Reshaping a nanobody against a cyanobacterial DUF86 protein

The target was a DUF86 domain-containing protein from Cyanobacteriota. Its site was a mostly helical patch with adjoining loops, where hydrophobic side chains lay among several aspartates. The binder was a nanobody, with three binding loops called CDR1, CDR2 and CDR3. All structures and binding outcomes here came from computation, and none was measured.

Target sequence: MPRDLTAYLQDILDASAAIADVMRGVSIEDYRNTRSIRSSVEREFIIIGAALRRIGDLDARLFASISNSRAIVDFRNLLAHDYGAIDDDSVFGIVYSDLIVLQAEVAELLQKLTSAN

Starting nanobody: EVQLVESGGGLVQAGGFLRLSCELRGSTLGLYYEAWFRQAPGKEREFVAGMGYTTKYAEFVKGRFTISRDNAKSTVYLQMSSLKPEDTAIYFCARRRLFIKGHSEELYDYWGRGTQVTVSS

Co-folded model of the target and the binder:
């Protein structure tokens, strides 16, 4: 049975919230030096990227409307393939900028889809 | 597909300044790292400055250059000051994916044609 768009949108919100919890009070220096935090954040980005890819499979127009959706899917593919070193500063940067935008957009979309009844 | 178009090069006296521009044409949205490289005659292309969520400068810059971005204009700048004759080179704009670590030229997928900077003594 295929999952619907609301399930994937919820997966993104849940993973984004998990990142926010882990990163609370974490400086860039802490992030660089704490492997357990980096691993947690990277795992959640894998979940987000996978959910975004599935949204793209179901509704390409919705996928395109989500800020940075392609870039986050590409990041997930990089993490999954274990090629080369990950730029930890860039991962830290997306958490405090573009992830906040993603959360807001996904929350709005989920609200629209669930209240259109 | 993105196309990088540099401008702002020229001839300047030592101690002078220049502002290089790199216009990003085509599909410019996303999470990318933009950088400036330079190549002097007979030398290998070397990293000058780069920008993602943070900025990075080569050691030889020593505070003389500033990289910046104007997303509304899809343009990356290199503000150069206190120019020295050894800064004479062709300056290239380049782009790679944001999350890859490193500044080796093979990591960059897109390159401009370059703009000549000549600093006379």
């Amino acid at each position: 049975m295929p999952r619907d768009l609301t399930a994937y949108l919820q997966d993104i919100l849940d993973a984004s919230a998990a990142i926010a919890d882990v990163m609370r009070g974490v400086s860039i220096e802490d992030y660089r030096n704490t492997r357990s935090i980096r691993s947690s954040v990277e795992r959640e980005f894998i979940i987000i990227g996978a959910a975004l890819r599935r949204i793209g499979d179901l509704d390409a127009r919705l996928f395109a409307s989500i800020s940075n959706s392609r870039a986050i899917v590409d990041f997930r593919n990089l993490l999954a393939h274990d090629y080369g070193a990950i730029d930890d500063d860039s991962v830290f940067g997306i958490v405090y900028s573009d992830l906040i935008v993603l959360q807001a957009e996904v929350a709005e979309l989920l609200q629209k889809l669930t209240s259109a009844n | 597909e993105v196309q990088l178009v540099e401008s702002g090069g020229g001839l300047v006296q030592a101690g002078g300044f220049l502002r290089l521009s790199c216009e990003l044409r085509g599909s410019t949205l996303g999470l990318y790292y933009e950088a400036w490289f330079r190549q002097a005659p007979g030398k290998e292309r070397e990293f000058v400055a780069g920008m993602g969520y943070t900025t990075k400068y080569a050691e030889f810059v020593k505070g003389r250059f500033t990289i910046s971005r104007d997303n509304a204009k899809s343009t990356v700048y290199l503000q150069m000051s206190s120019l020295k004759p050894e800064d004479t080179a062709i300056y290239f704009c380049a782009r790679r994916r944001l999350f890859i670590k490193g500044h080796s030229e093979e990591l960059y997928d897109y390159w401009g044609r370059g703009t000549q900077v000549t600093v006379s003594s």

Residues are numbered sequentially along each chain, not by an antibody scheme. At the start, the binder's Phe99 in CDR3 lay against the target's Phe75, Ser90, Val91 and Ile94. The backbones of binder Phe99 and Lys101 hydrogen-bonded to those of target Asp87 and Ala85, respectively. Each candidate made one or more changes to the parent, the best binder so far, and was compared with it.

With Tyr53Arg in CDR2, predicted binding came out about equal to the parent's. The tyrosine had touched the target's Ser90, Gly93, Ile94 and Asp98, hydrogen-bonding to the last. Arginine gave up Ser90 but formed a salt bridge with Asp98 and a hydrogen bond to target Ser97, while binder Arg96 paired with target Asp87. The new charge pairs perhaps only made up for the lost ring, and the parent stayed.

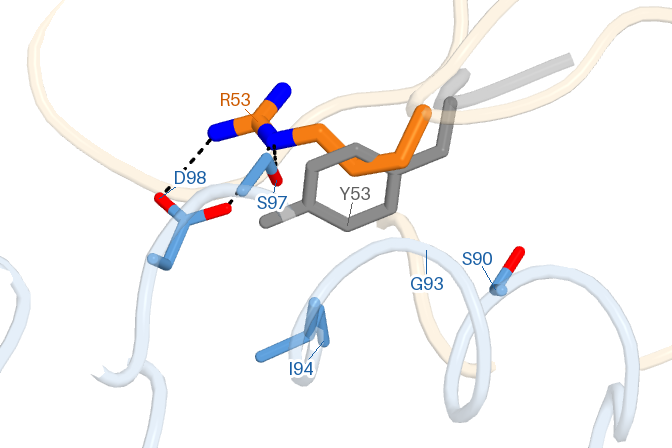
Tyr53Arg near target Ser90, Gly93, Ile94, Ser97 and Asp98, with the old side chain gray, the new one orange and target residues blue. In every panel, a dashed line is a polar contact in that particular model; some don't hold up in repeat predictions, and the text doesn't count them.

As a result of Leu107Ala in CDR3, predicted affinity was lost. The leucine had no steady contact with the target, yet the variant could not be placed with confidence. The contacts did not explain this, and the change was set aside.

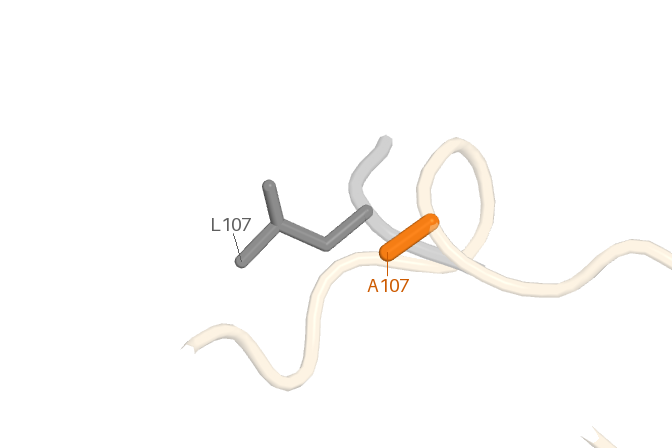
Leu107Ala, with no target residue close enough to draw.

Introduced together, Tyr53Arg, Leu98Ile and Leu107Ala were a predicted improvement. Arg53 again paired with target Asp98, as did binder Arg96 with target Asp87. In CDR3, Leu98 had only rested on the target's Ser90, whereas Ile98 added a backbone hydrogen bond to it and reached target Ile94. Ala107 made no steady contact. Since neither of the other changes had helped alone, the branched isoleucine may have settled the loop, but it was never tested by itself. This became the parent.

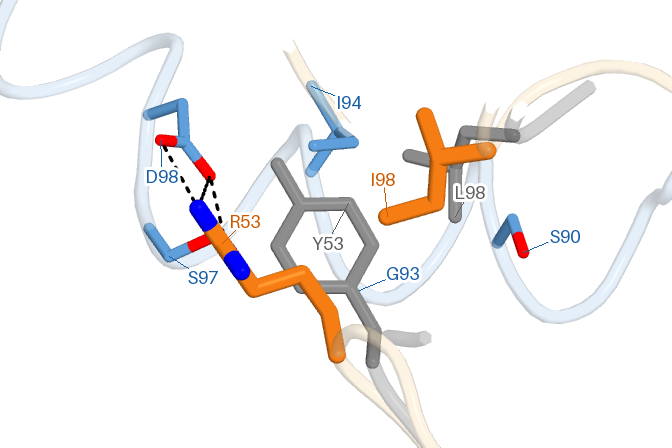
Tyr53Arg and Leu98Ile near target Ser90, Gly93, Ile94, Ser97 and Asp98.

The candidate with Gly30Leu, Tyr33His and Phe99Asn was predicted to be strongly affinity-lowering, and it had no reliable pose. Gly30 and Tyr33 in CDR1 had only grazed the target, while Phe99 had sat against its Phe75, Val91 and Ile94. A small polar amide would cover that greasy surface poorly, making Phe99Asn the likeliest cause, though not an isolated one.

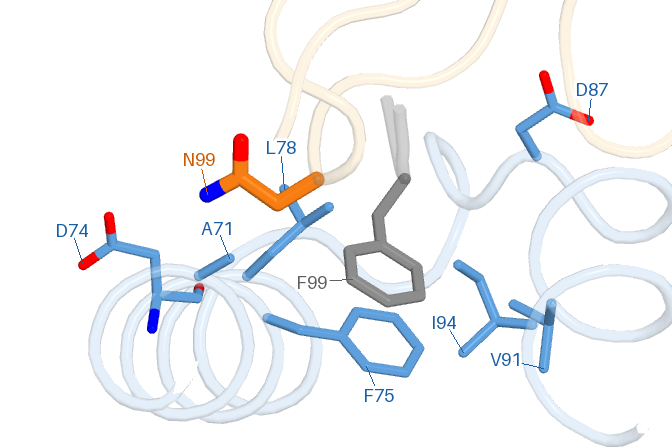
Phe99Asn laid onto the parent's pose, near target Phe75, Val91 and Ile94.

With Leu31Asp and Tyr33Phe, both in CDR1, modelled binding came out far weaker, with no dependable placement. Leu31 had lain against the target's Asn68, Ala71 and Ile94, so aspartate put a negative charge at a largely nonpolar contact on an acidic site. That seemed costlier than removing a hydroxyl from Tyr33, but the two were not separated.

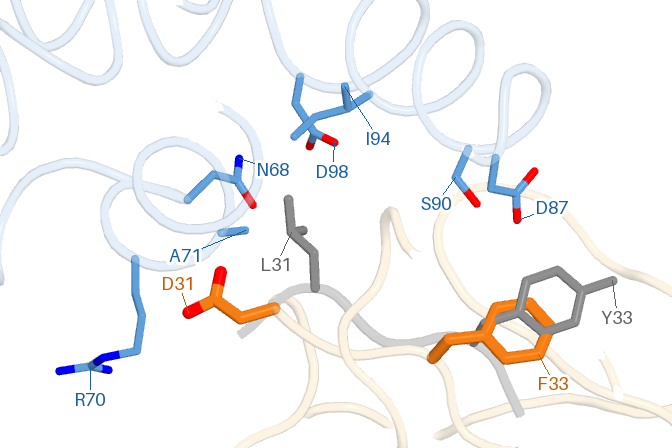
Leu31Asp and Tyr33Phe near target Asn68, Ala71, Asp87, Ser90 and Ile94.

After Gly30Thr, Arg53Lys and Phe99Pro, much of the predicted affinity was lost, and the pose became uncertain. Lysine kept the positive charge that had paired with target Asp98. Proline, however, lacked both the aromatic ring and the backbone NH, so it plausibly disturbed the packing at position 99 and the hydrogen bonding to target Asp87.

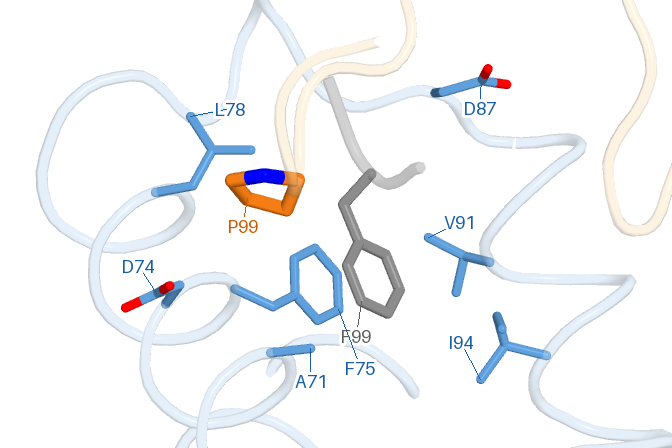
Phe99Pro laid onto the parent's pose, near target Phe75, Asp87, Val91 and Ile94.

Introduced into the parent, Gly30Tyr and Thr54Leu were a setback for predicted binding. Where glycine had brushed the target's Asn68 and Ala71, tyrosine leaned on its Arg70. In CDR2, Leu54 touched target Asp89 just as threonine had. Losing glycine's flexibility or setting a purely nonpolar group beside a carboxylate could each have outweighed the added contact.

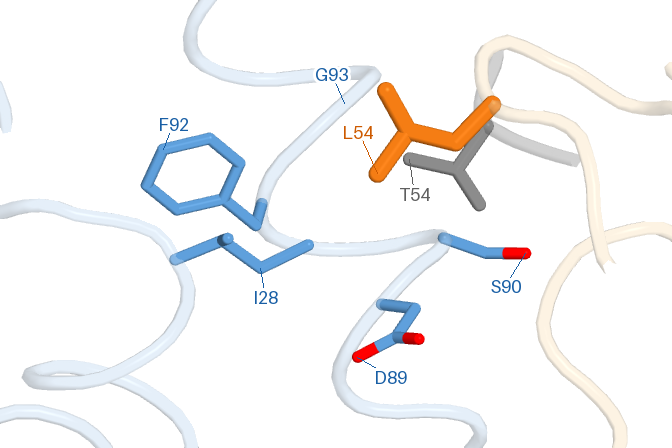
Thr54Leu near target Asp89, Ser90, Phe92 and Gly93.

The variant with Gly30His and Phe99Trp was computed to be sharply affinity-lowering, and no trustworthy pose emerged. Tryptophan kept position 99 aromatic, but its double ring may not have fitted among the target's Phe75, Val91 and Ile94. Replacing Gly30 could also have contributed.

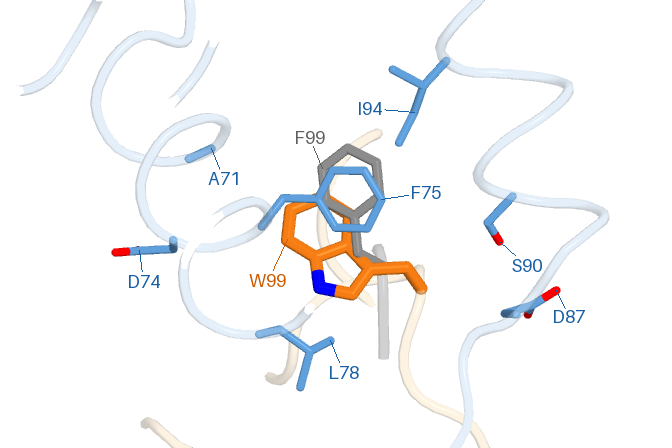
Phe99Trp near target Phe75, Leu78, Asp87 and Ile94.

With Leu31Arg, Lys56Leu and Phe99Leu, predicted binding came out far below the parent's, and the binder's position was unresolved. This candidate put a charge at Leu31's nonpolar contact, removed the salt bridge between binder Lys56 and target Asp89, and took away Phe99's flat ring. Any of these might have hurt.

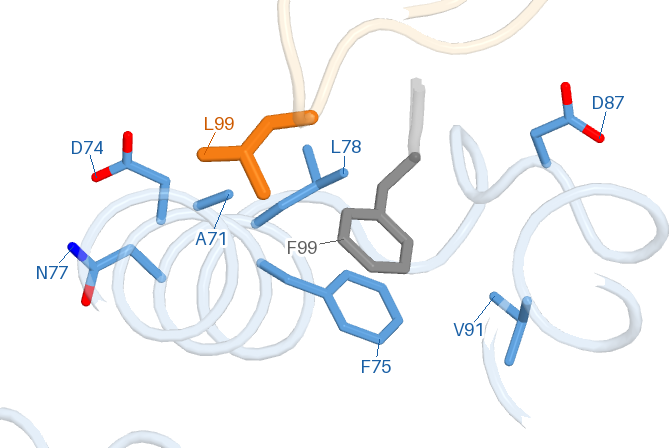
Phe99Leu laid onto the parent's pose, near target Phe75, Leu78, Asp87 and Val91.

As a result of Arg97Leu in CDR3, predicted affinity was neither gained nor lost. Arginine had hardly reached the target's Asp74, while leucine nestled against Ala71, Asp74 and Phe75. Binder Tyr32 also gained contact with Ala71 and a hydrogen bond to Asp74. However, binder Arg96 lost its salt bridge to target Asp87 and binder Thr54 left target Asp89, which may have cancelled the benefit. The parent was unchanged.

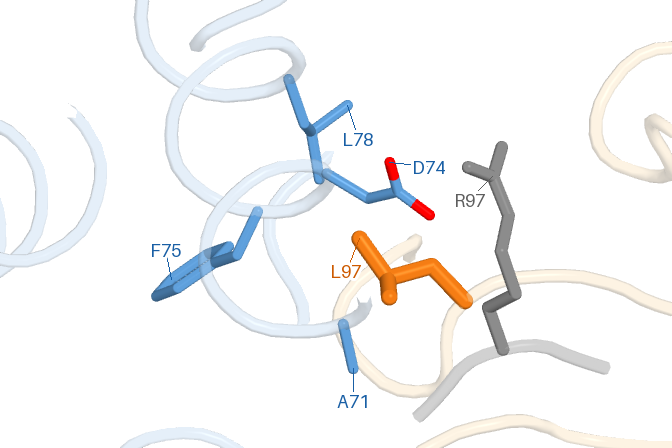
Arg97Leu near target Ala71, Asp74, Phe75 and Leu78.

Introduced into this parent, Glu34Gln in CDR1 was a large setback for modelled binding. The change removed a negative charge while keeping the side chain's size. Neither residue made steady contact with the target, so the interface offered no explanation, and the parent was retained.

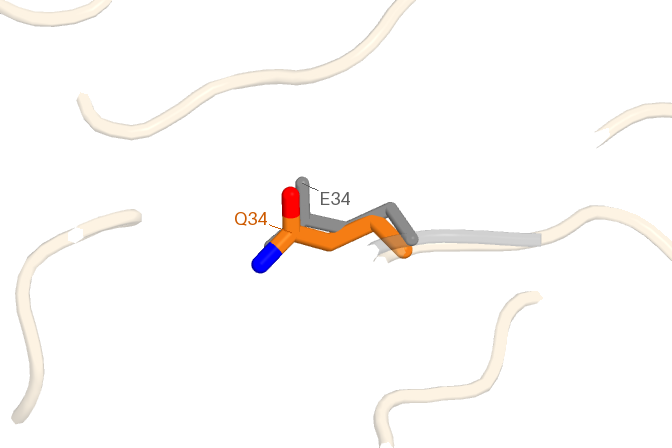
Glu34Gln, with no target residue within drawing distance.

The candidate combining Arg97Leu and His103Asn, both in CDR3, was predicted to be affinity-enhancing. Leu97 again covered the target's Ala71, Asp74 and Phe75. Binder Tyr32 hydrogen-bonded to Asp74 and to the backbone of Ala71, although binder Arg53 lost its packing on target Gly93 and Ile94. Position 103 had no steady contact before or after. Because Arg97Leu alone had been neutral, asparagine apparently tipped the balance indirectly, perhaps through loop shape. Both changes were carried forward.

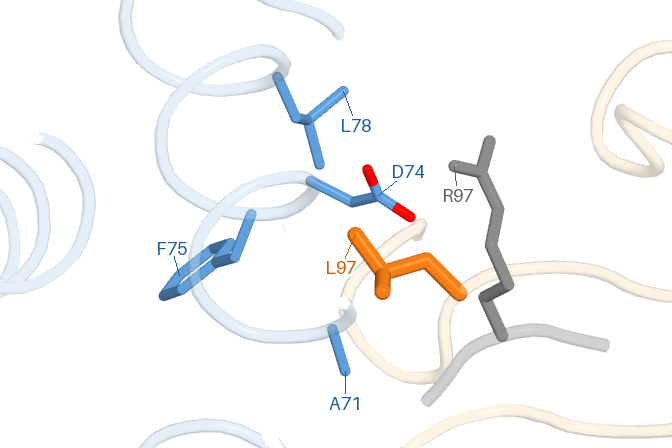
Arg97Leu beside target Ala71, Asp74, Phe75 and Leu78.

With Tyr32His, Phe99Leu and Ile100Leu, computed binding came out much weaker than for the new parent, without a credible pose. The shorter histidine probably could not reproduce Tyr32's hydrogen bonds to target Ala71 and Asp74. The other changes removed Phe99's ring and reshaped the side chain resting on target Leu78, so the blame could not be assigned.

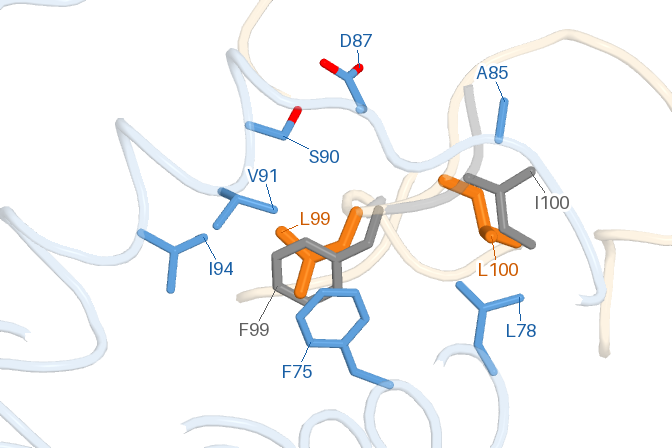
Phe99Leu and Ile100Leu near target Phe75, Leu78, Val91 and Ile94.

As a result of Phe99Tyr alone, predicted affinity fell steeply, and the binder could no longer be confidently placed. Phenylalanine had packed against the target's Phe75, Ser90, Val91 and Ile94, and tyrosine added just one hydroxyl. This suggested a snug, nonpolar pocket with no room or partner for that group. A need for a close hydrophobic fit also agreed with the earlier losses involving asparagine, proline, tryptophan and leucine here.

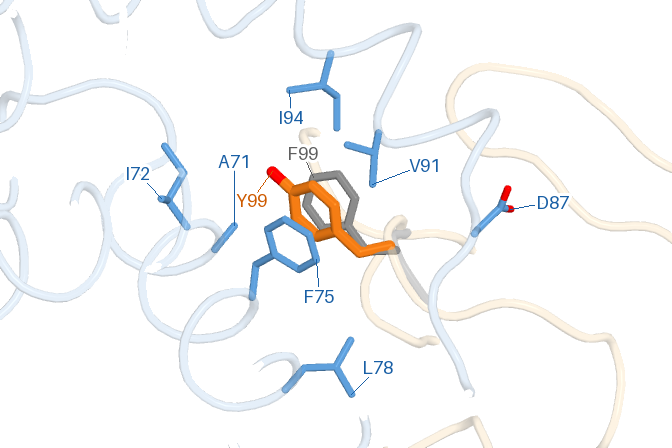
Phe99Tyr near target Ile72, Phe75, Val91 and Ile94.

Introduced together into CDR3, Arg95Gly, Leu97Thr and Ile98Val were a major predicted setback and left the pose in doubt. Glycine removed Arg95's salt bridge with target Asp74. Threonine offered less hydrophobic surface to target Ala71 and Phe75, and valine shortened the side chain on target Ser90. The cost may have been shared among them.

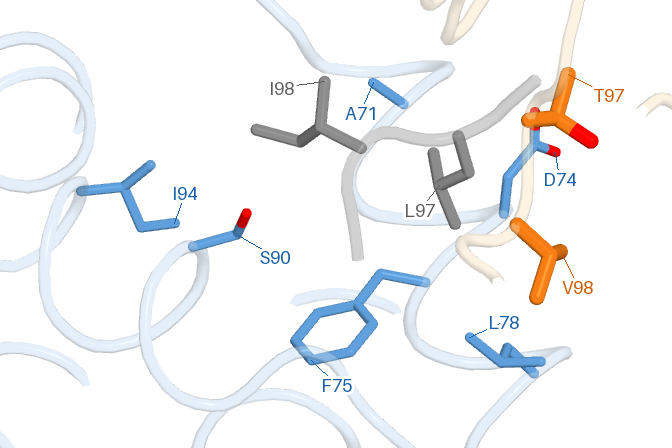
Leu97Thr and Ile98Val laid onto the parent's pose, near target Ala71, Phe75, Ser90 and Ile94.

Variant Glu34Gln, made this time on the parent carrying Leu97 and Asn103, was predicted to be affinity-enhancing and was kept. Position 34 still made no steady contact with the target, so contacts could not account for the reversal. Its effect seemed to depend on the CDR3 sequence it accompanied.

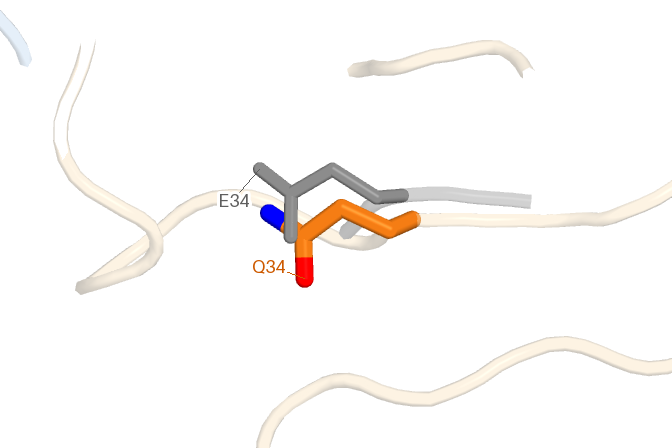
Glu34Gln, with no target residue near enough to show.

That candidate was the best overall, with a confidently modelled interface and far better predicted binding than the start. It carried Glu34Gln, Tyr53Arg, Arg97Leu, Leu98Ile, His103Asn and Leu107Ala.

Final nanobody: EVQLVESGGGLVQAGGFLRLSCELRGSTLGLYYQAWFRQAPGKEREFVAGMGRTTKYAEFVKGRFTISRDNAKSTVYLQMSSLKPEDTAIYFCARRLIFIKGNSEEAYDYWGRGTQVTVSS

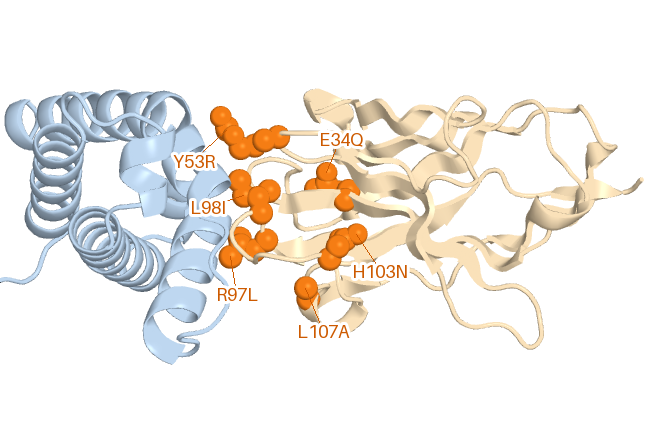
The final complex, with the target pale blue, the binder pale orange and side chains that differ from the start as orange spheres.

For this target, the predictions favored a hydrophobic core with polar anchors around it. The clearest preference was phenylalanine at binder position 99, against the target's Phe75, Val91 and Ile94. Around it, the best binder placed Leu97 on target Ala71, Phe75 and Leu78, Ile98 on Ser90, Ile100 on Leu78, and Leu31 on Asn68 and Ala71. Its anchors were Tyr32 bonding to target Ala71 and Asp74, Arg53 to target Ser97 and Asp98, and the CDR3 backbone to target Ala85 and Asp87. Binder Asp109 remained near target Asp74, a possible repulsion that went untested.

The predictions argued against replacing Phe99, even with tyrosine. Charges at binder position 31 and replacements of Gly30 also looked unfavorable, though they appeared only alongside other changes. Binder positions 34, 103 and 107 mattered without steady target contact, and the favored glutamine, asparagine and alanine there appeared in improved binders only in combination with other changes, so they should not be assumed to transfer singly.